Fitting a minibinder to a MarR-type helix-turn-helix protein

How does a binder grip a surface where oily side chains lie right beside charged ones? Nonpolar groups gain from being covered, while charges pay for losing their water unless they find a partner. That is the problem posed by our site, a helix and a neighbouring loop on an HTH marR-type domain-containing protein.

Here is the target: MLPSQCLCTNLRRAARGVSRFYDGALDGFGINVAQYSLLSNLQRLDQPSISSLAEAMGLDRSTLGRNLRVLEGEGLVRLAEGEDQRNRIVQLTEEGRLRLAAALPAWEAAQQRLIDRLGVEKRETLLALLNELA

And here is the starting minibinder, 92 residues long: SRNLRIVSRLEAVLALFREIGDKPLRNLVTRARTIRIAVEGDPGGELDELIRRTFLSHIEAIRSYAERLARERGIDTAEARRALDAIEREVQ

In silico complex, binder last:
């Protein structure tokens, strides 16, 4: 089958393939790469509001809300009341922090394997191009 | 190791509810498995305090599950509750 010339189609295909690669590396930890990313951002931002977390991740609020409900149901995050209901604070639970710490070496190994596969020059070029398209 | 013994005891408590097999139980089992992975991946004990707090949180979640089963389904959970109390004492 001839490859599509559509940039959107190619980017979506690549994202699915890369996601499957990371998901495989994370399988033993009961989270996928999207969930890992969400937990990692929560740790970095340290109890952000839902609005701040959505902005940092480039997600609309409804998509983030659904993702948070899944993680809350699994005991990895909790939503605490802020000063008003629209400014709820998102927290990692102890289970969430432990899961993230336990998964980190596997995530780093997956990251390094992709870097090795691409080489430093191609990785830097790819990131620059993706940043231009964002 | 002590942490490996503790996670094994928590797994044994969860095994008492094996035949129920509902989604809350499966979640608790998954949480025990990930704690085991974290314990096995931390031979230097760098995560000992986080693991300790996570054990306590997991114990409370199992206790709540057992209490709900006793209240809603009349299941005898005394063995599980006694085991959880003993595990909690060791963790603390």
């Amino acid at each position: 089958m001839l490859p599509s010339q559509c940039l959107c189609t190619n980017l979506r295909r690549a994202a699915r393939g890369v996601s499957r690669f990371y998901d495989g590396a994370l399988d033993g930890f009961g989270i996928n790469v999207a969930q890992y990313s969400l937990l990692s951002n929560l740790q970095r931002l340290d109890q952000p509001s839902i609005s701040s977390l959505a902005e940092a991740m480039g997600l609309d609020r409804s998509t983030l809300g659904r993702n948070l409900r899944v993680l809350e149901g699994e005991g990895l995050v909790r939503l605490a009341e802020g000063e008003d209901q629209r400014n709820r604070i998102v927290q990692l639970t102890e289970e969430g922090r432990l899961r993230l710490a336990a998964a980190l070496p596997a995530w780093e190994a997956a990251q390094q394997r992709l870097i090795d596969r691409l080489g430093v020059e191609k990785r830097e070029t790819l990131l620059a191009l993706l940043n231009e398209l964002a | 190791s002590r942490n490996l013994r503790i996670v094994s005891r928590l797994e044994a408590v969860l095994a008492l509810f094996r035949e129920i097999g509902d989604k809350p139980l499966r979640n608790l089992v998954t949480r025990a498995r990930t704690i085991r992975i974290a314990v096995e991946g931390d031979p230097g004990g760098e995560l000992d305090e986080l693991i300790r707090r996570t054990f306590l949180s997991h114990i409370e979640a199992i206790r709540s599950y057992a209490e709900r089963l006793a209240r809603e389904r009349g299941i005898d959970t005394a063995e599980a509750r006694r085991a959880l109390d003993a595990i909690e004492r060791e963790v603390q």

Every structure here is predicted, and every verdict on binding is computed from those structures rather than measured.

The target's loop carries G28, F29 and G30, and its helix presents E94, E95, R97, L98, R99, A101 and A102. From the binder's second helix, R31 meets the target's E95, R33 hydrogen-bonds to the backbone of G28, T34 touches F29 and R99, I37 rests on F29, and I35 and A38 lie against L98. From its third helix, L50 contacts the target's E94, R97 and L98, R53 forms a salt bridge with E94, and T54 touches L98. Each round makes substitutions in the best binder so far, which we call the reference.

We begin in the second helix. With L25I and T30L in place, the binder appears, in the prediction, to outbind the starting design. Position 25 has no lasting contact with the target before or after. Threonine 30 has none either, but leucine reaches the target's F29 and R99. That added nonpolar contact is the likelier explanation, although the substitutions are not tested apart. Both are carried forward.

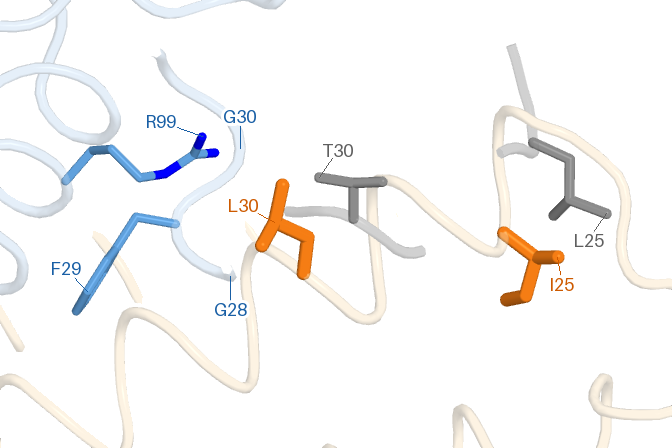
T30L and L25I with target residues G28, F29, G30 and R99, showing old side chains in gray, new ones in orange and the target's in blue. Dashes in these pictures mark polar contacts in a single prediction; the text follows the consensus of the predictions, so the two can differ.

In round two, the variant with R31N and A38Y is predicted to bind far less strongly than the reference. There, the binder's R31 makes a salt bridge with the target's E95, and A38 sits against L98. The variant cannot be placed reliably on the target. Losing the charge could be responsible, as could putting a ring where a methyl group fits. We keep the reference.

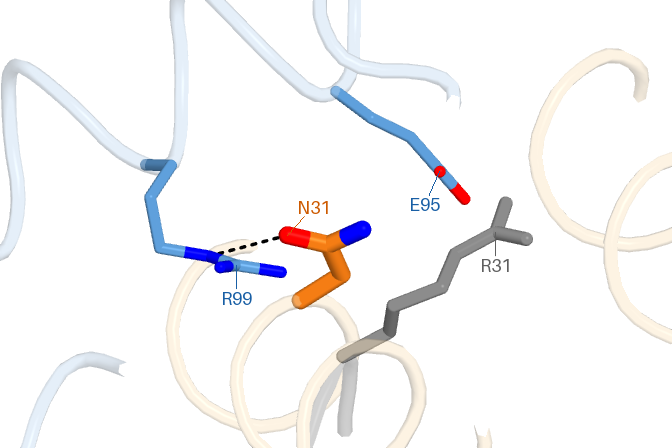
R31N with the target's E95 and R99.

With H58L, in the third helix, computed binding comes out stronger than for the reference. Neither histidine nor leucine holds a contact with the target, so the interface does not explain this. Leucine favors helices and might steady the binder's own fold, but that is a guess. H58L joins the reference.

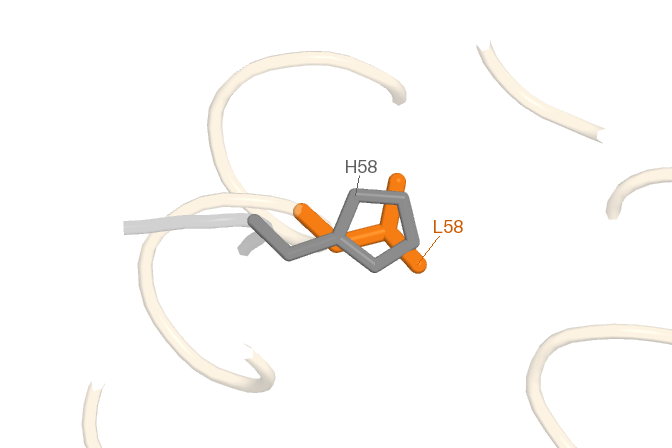
H58L, with no target residue near enough to be drawn.

Against this reference, I51Y is predicted to leave us a poorer binder. Isoleucine, on the third helix, only grazes the target's L98, whereas tyrosine settles against it. The added contact does not account for the loss; perhaps the ring is awkward to accommodate among the binder's own side chains. I51 stays.

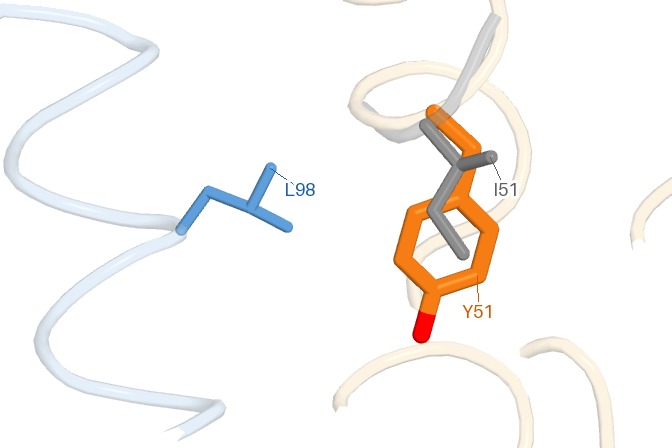
I51Y beside the target's L98.

If the binder takes on R31H and L50Y, its engagement with the target is expected to be severely impaired. R31 supplies the salt bridge to the target's E95, and L50 lies across E94, R97 and L98. With both replaced, no dependable bound arrangement emerges. Histidine is shorter than arginine and mostly neutral, and tyrosine is bulkier than leucine, so either could be at fault. Neither is kept.

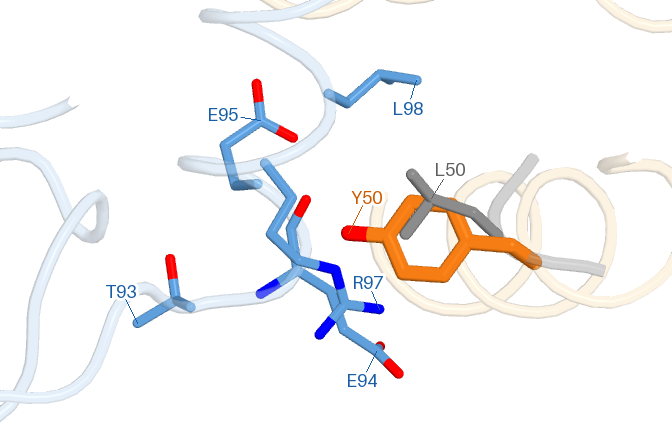
L50Y, with the variant laid onto the earlier design's pose, beside target residues T93, E94, E95, R97 and L98.

Round six assesses L50F alone, and its predicted binding is far weaker than that of the reference. Leucine's fit against the target's E94, R97 and L98 gives way to a complex too uncertain to read. Phenylalanine is also hydrophobic, which suggests that the trouble is the size and flat shape of the ring. We retain L50.

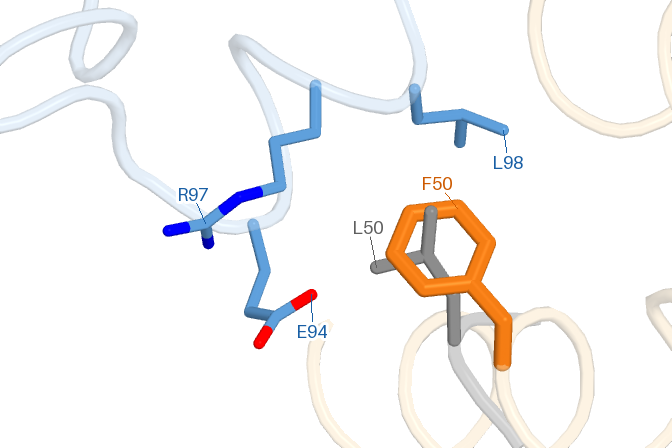
L50F with the target's E94, R97 and L98.

With L30V in place, the modelled binder appears to underperform the reference. Leucine touches both F29 and R99 on the target, while valine keeps only F29. Valine is a carbon shorter and branches next to the backbone, so it plausibly offers less reach and suits the helix less well. Leucine stays.

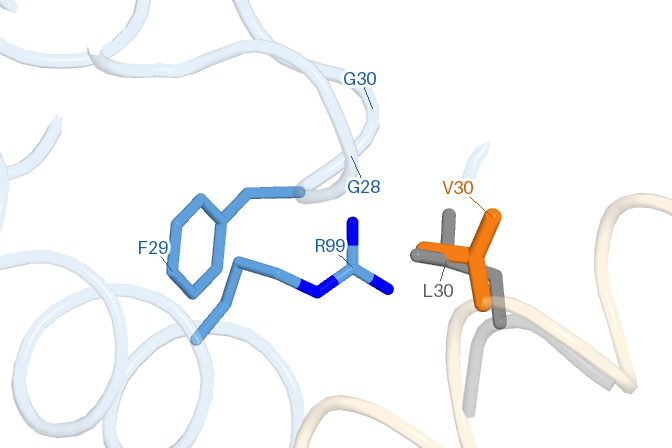
L30V near target residues G28, F29, G30 and R99.

The T34I variant, by prediction, probably binds more strongly than the reference. Threonine, on the second helix, contacts the target's L98 and R99 and hydrogen-bonds to R99. Isoleucine gives up that bond, keeps both neighbours and adds F29 and A102. Swapping a hydroxyl for an ethyl group seems to fill a largely nonpolar space between the target's loop and helix, repaying the lost bond. T34I is carried forward.

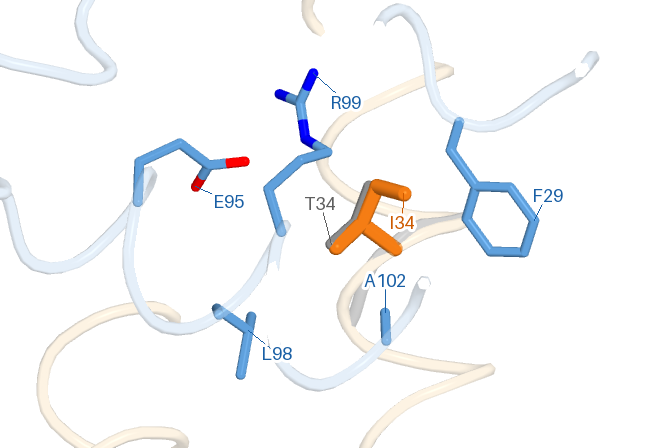
T34I among the target's F29, E95, L98, R99 and A102.

With L30I and R73E, computed binding comes out much weaker than for the reference. The binder's L30, which now rests on the target's F29 alone, becomes an isoleucine that misses F29 and merely brushes R99. Position 73, in the third helix, makes no stable target contact with either charge. The loss of F29 is a plausible cause, but the charge reversal could also disturb the binder itself. Both are dropped.

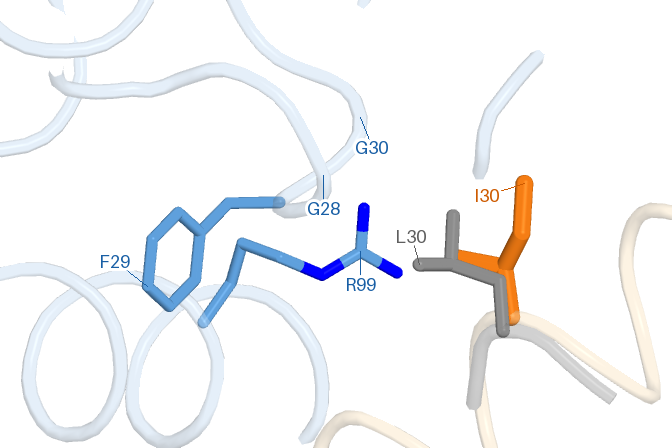
L30I with target residues G28, F29, G30 and R99.

Against the reference, L30F together with I35L is predicted to give a poorer binder. Phenylalanine keeps the target's F29 and adds R99, and leucine at 35 meets L98 just as isoleucine does. The contacts therefore offer no clear reason, and we cannot say which substitution costs more. The reference stands.

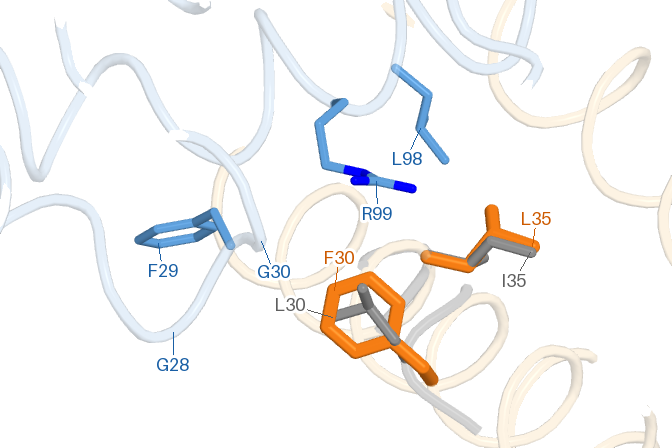
L30F and I35L with the target's G28, F29, G30, L98 and R99.

If the binder takes on A38F, its modelled engagement will likely be greatly impaired. Alanine touches only the target's L98, and the ring extends to A101 and A102 as well. But look at the rest of the second helix: I34 and I37 lose the target's F29, I35 loses L98, and the binder's N27 now touches the target's E74 and hydrogen-bonds to its backbone. The large side chain seems to lever the helix out of its seat. We keep alanine.

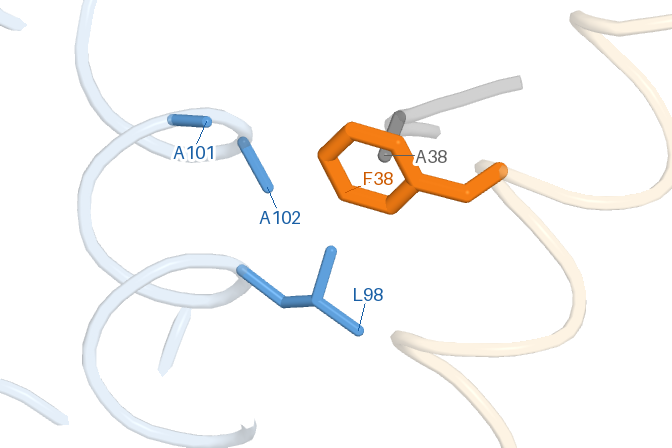
A38F beside target residues L98, A101 and A102.

Round twelve assesses I34M with L50P, and predicted binding is far weaker than that of the reference. The binder's I34 normally sits among the target's F29, L98, R99 and A102, and L50 covers E94, R97 and L98; the variant has no trustworthy placement. Proline lacks the backbone hydrogen that a helix uses, making it a natural suspect, though methionine's share is unknown. Neither is adopted.

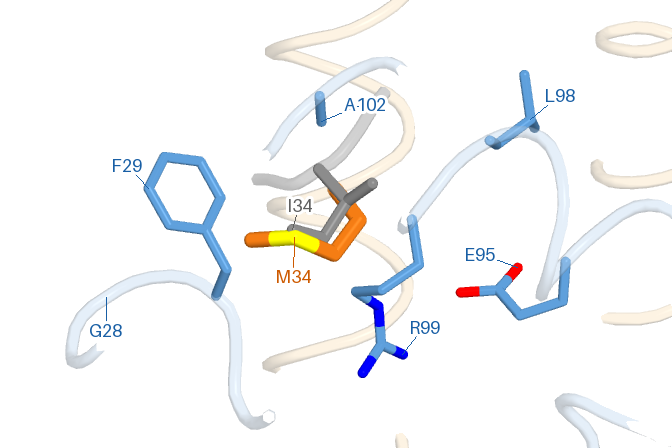
I34M with the target's G28, F29, E95, L98, R99 and A102.

With R31S in place, the binder appears in the calculation to fall far short of the reference. Arginine lies along the target's E95 and pairs with its charge, whereas with serine no convincing complex forms. This time position 31 changes alone, so we can infer that arginine's length, its charge or both matter, consistent with the earlier asparagine and histidine variants. R31 stays.

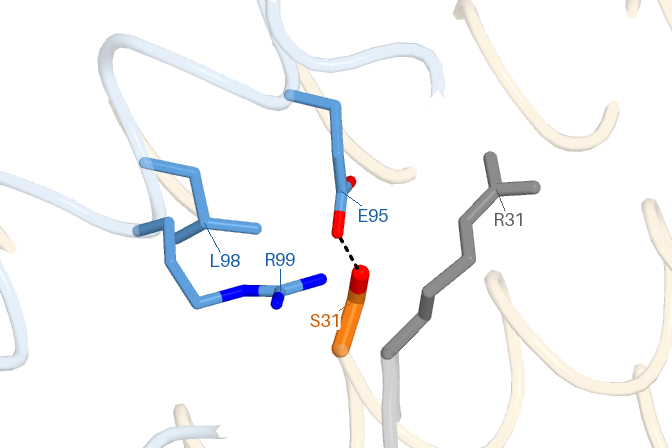
R31S near target residues E95, L98 and R99.

The variant with R33K and I34L is expected to bind much less strongly than the reference. Lysine retains the positive charge but loses arginine's hydrogen bond to the backbone of the target's G28. Leucine at 34 keeps F29, R99 and A102 but lets go of L98, and the binder's L30 comes off F29. Both substitutions look conservative, yet together they seem to loosen the hold on loop and helix alike. We cannot divide the blame, and keep neither.

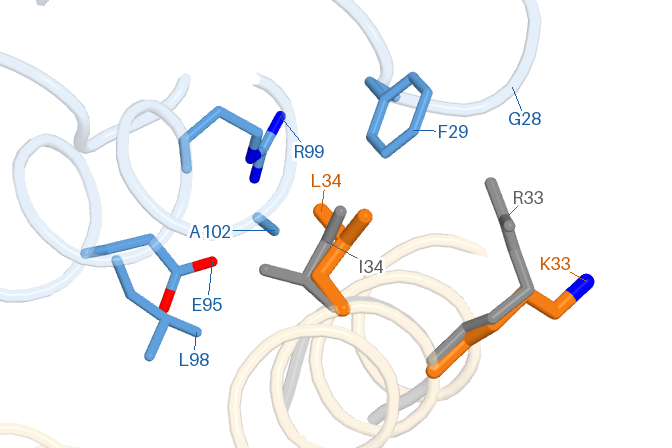
I34L and R33K with the target's G28, F29, E95, L98, R99 and A102.

With I34D, predicted binding comes out far weaker than for the reference. Isoleucine nestles among the target's F29, L98, R99 and A102, while the aspartate variant finds no reliable position. One might imagine a salt bridge to R99, but stripping water from a carboxylate in such oily surroundings probably costs too much. I34 remains.

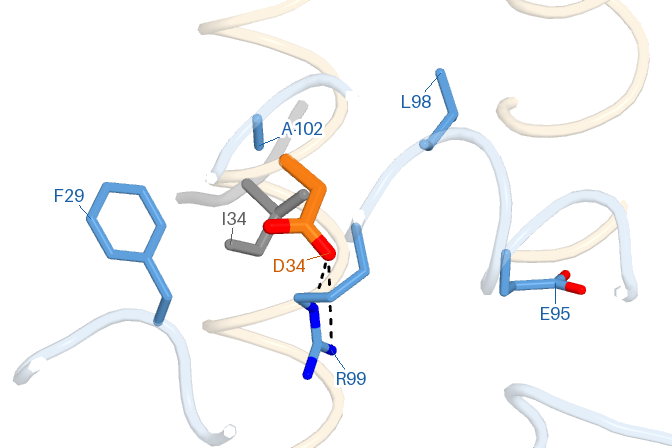
I34D among target residues F29, E95, L98, R99 and A102.

Against the reference, A38M is predicted to leave a much poorer binder. Methionine keeps alanine's contact with the target's L98 and adds A101 and A102, but the binder's I37 parts from F29 and A102. As with phenylalanine, a local gain comes with losses next door, suggesting that even a flexible chain is too large here. A38 stays.

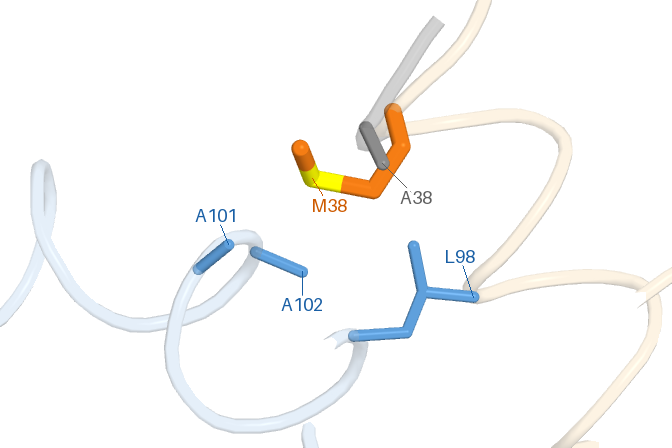
A38M beside the target's L98, A101 and A102.

The best design overall carries L25I, T30L, T34I and H58L, and it is predicted to bind far better than the start, with a confidently modelled interface.

Its sequence is: SRNLRIVSRLEAVLALFREIGDKPIRNLVLRARIIRIAVEGDPGGELDELIRRTFLSLIEAIRSYAERLARERGIDTAEARRALDAIEREVQ

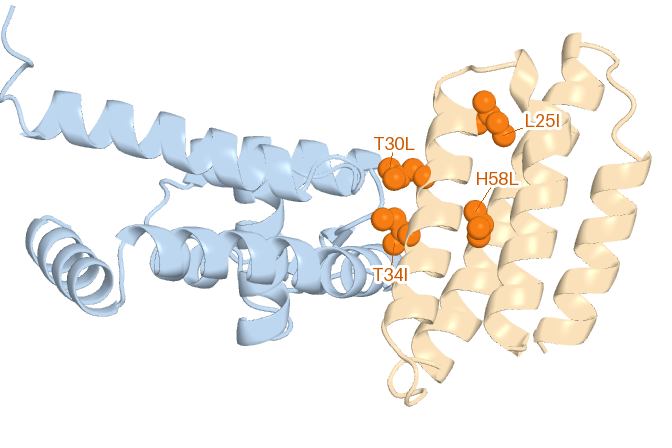
The whole final complex, with the target in pale blue, the binder in pale orange and the side chains that differ from the start as orange spheres.

So what does this target want? The predictions favor closely fitted aliphatic side chains over its F29 and L98. On the binder, that means isoleucine at 34, spanning loop and helix, leucine at 30 against F29, and leucine at 50 across E94, R97 and L98. The binder's I35, I37 and T54 complete that surface, and position 38 does best as a small alanine. Around it, the predictions favor arginine at 31, paired with the target's E95. R33 bonds to the target's G28 backbone and R53 pairs with its E94, although R33 is never changed alone and R53 is never changed at all. Away from the interface, leucine is preferred to histidine at 58.

The predictions advise against bulk at binder position 38, aromatic rings at 50 or 51, a negative charge at 34, a short neutral residue at 31 and valine at 30. Above all, they favor a side chain that fills the available space while leaving its neighbours in place, since touching more of the target is no guarantee of a better design.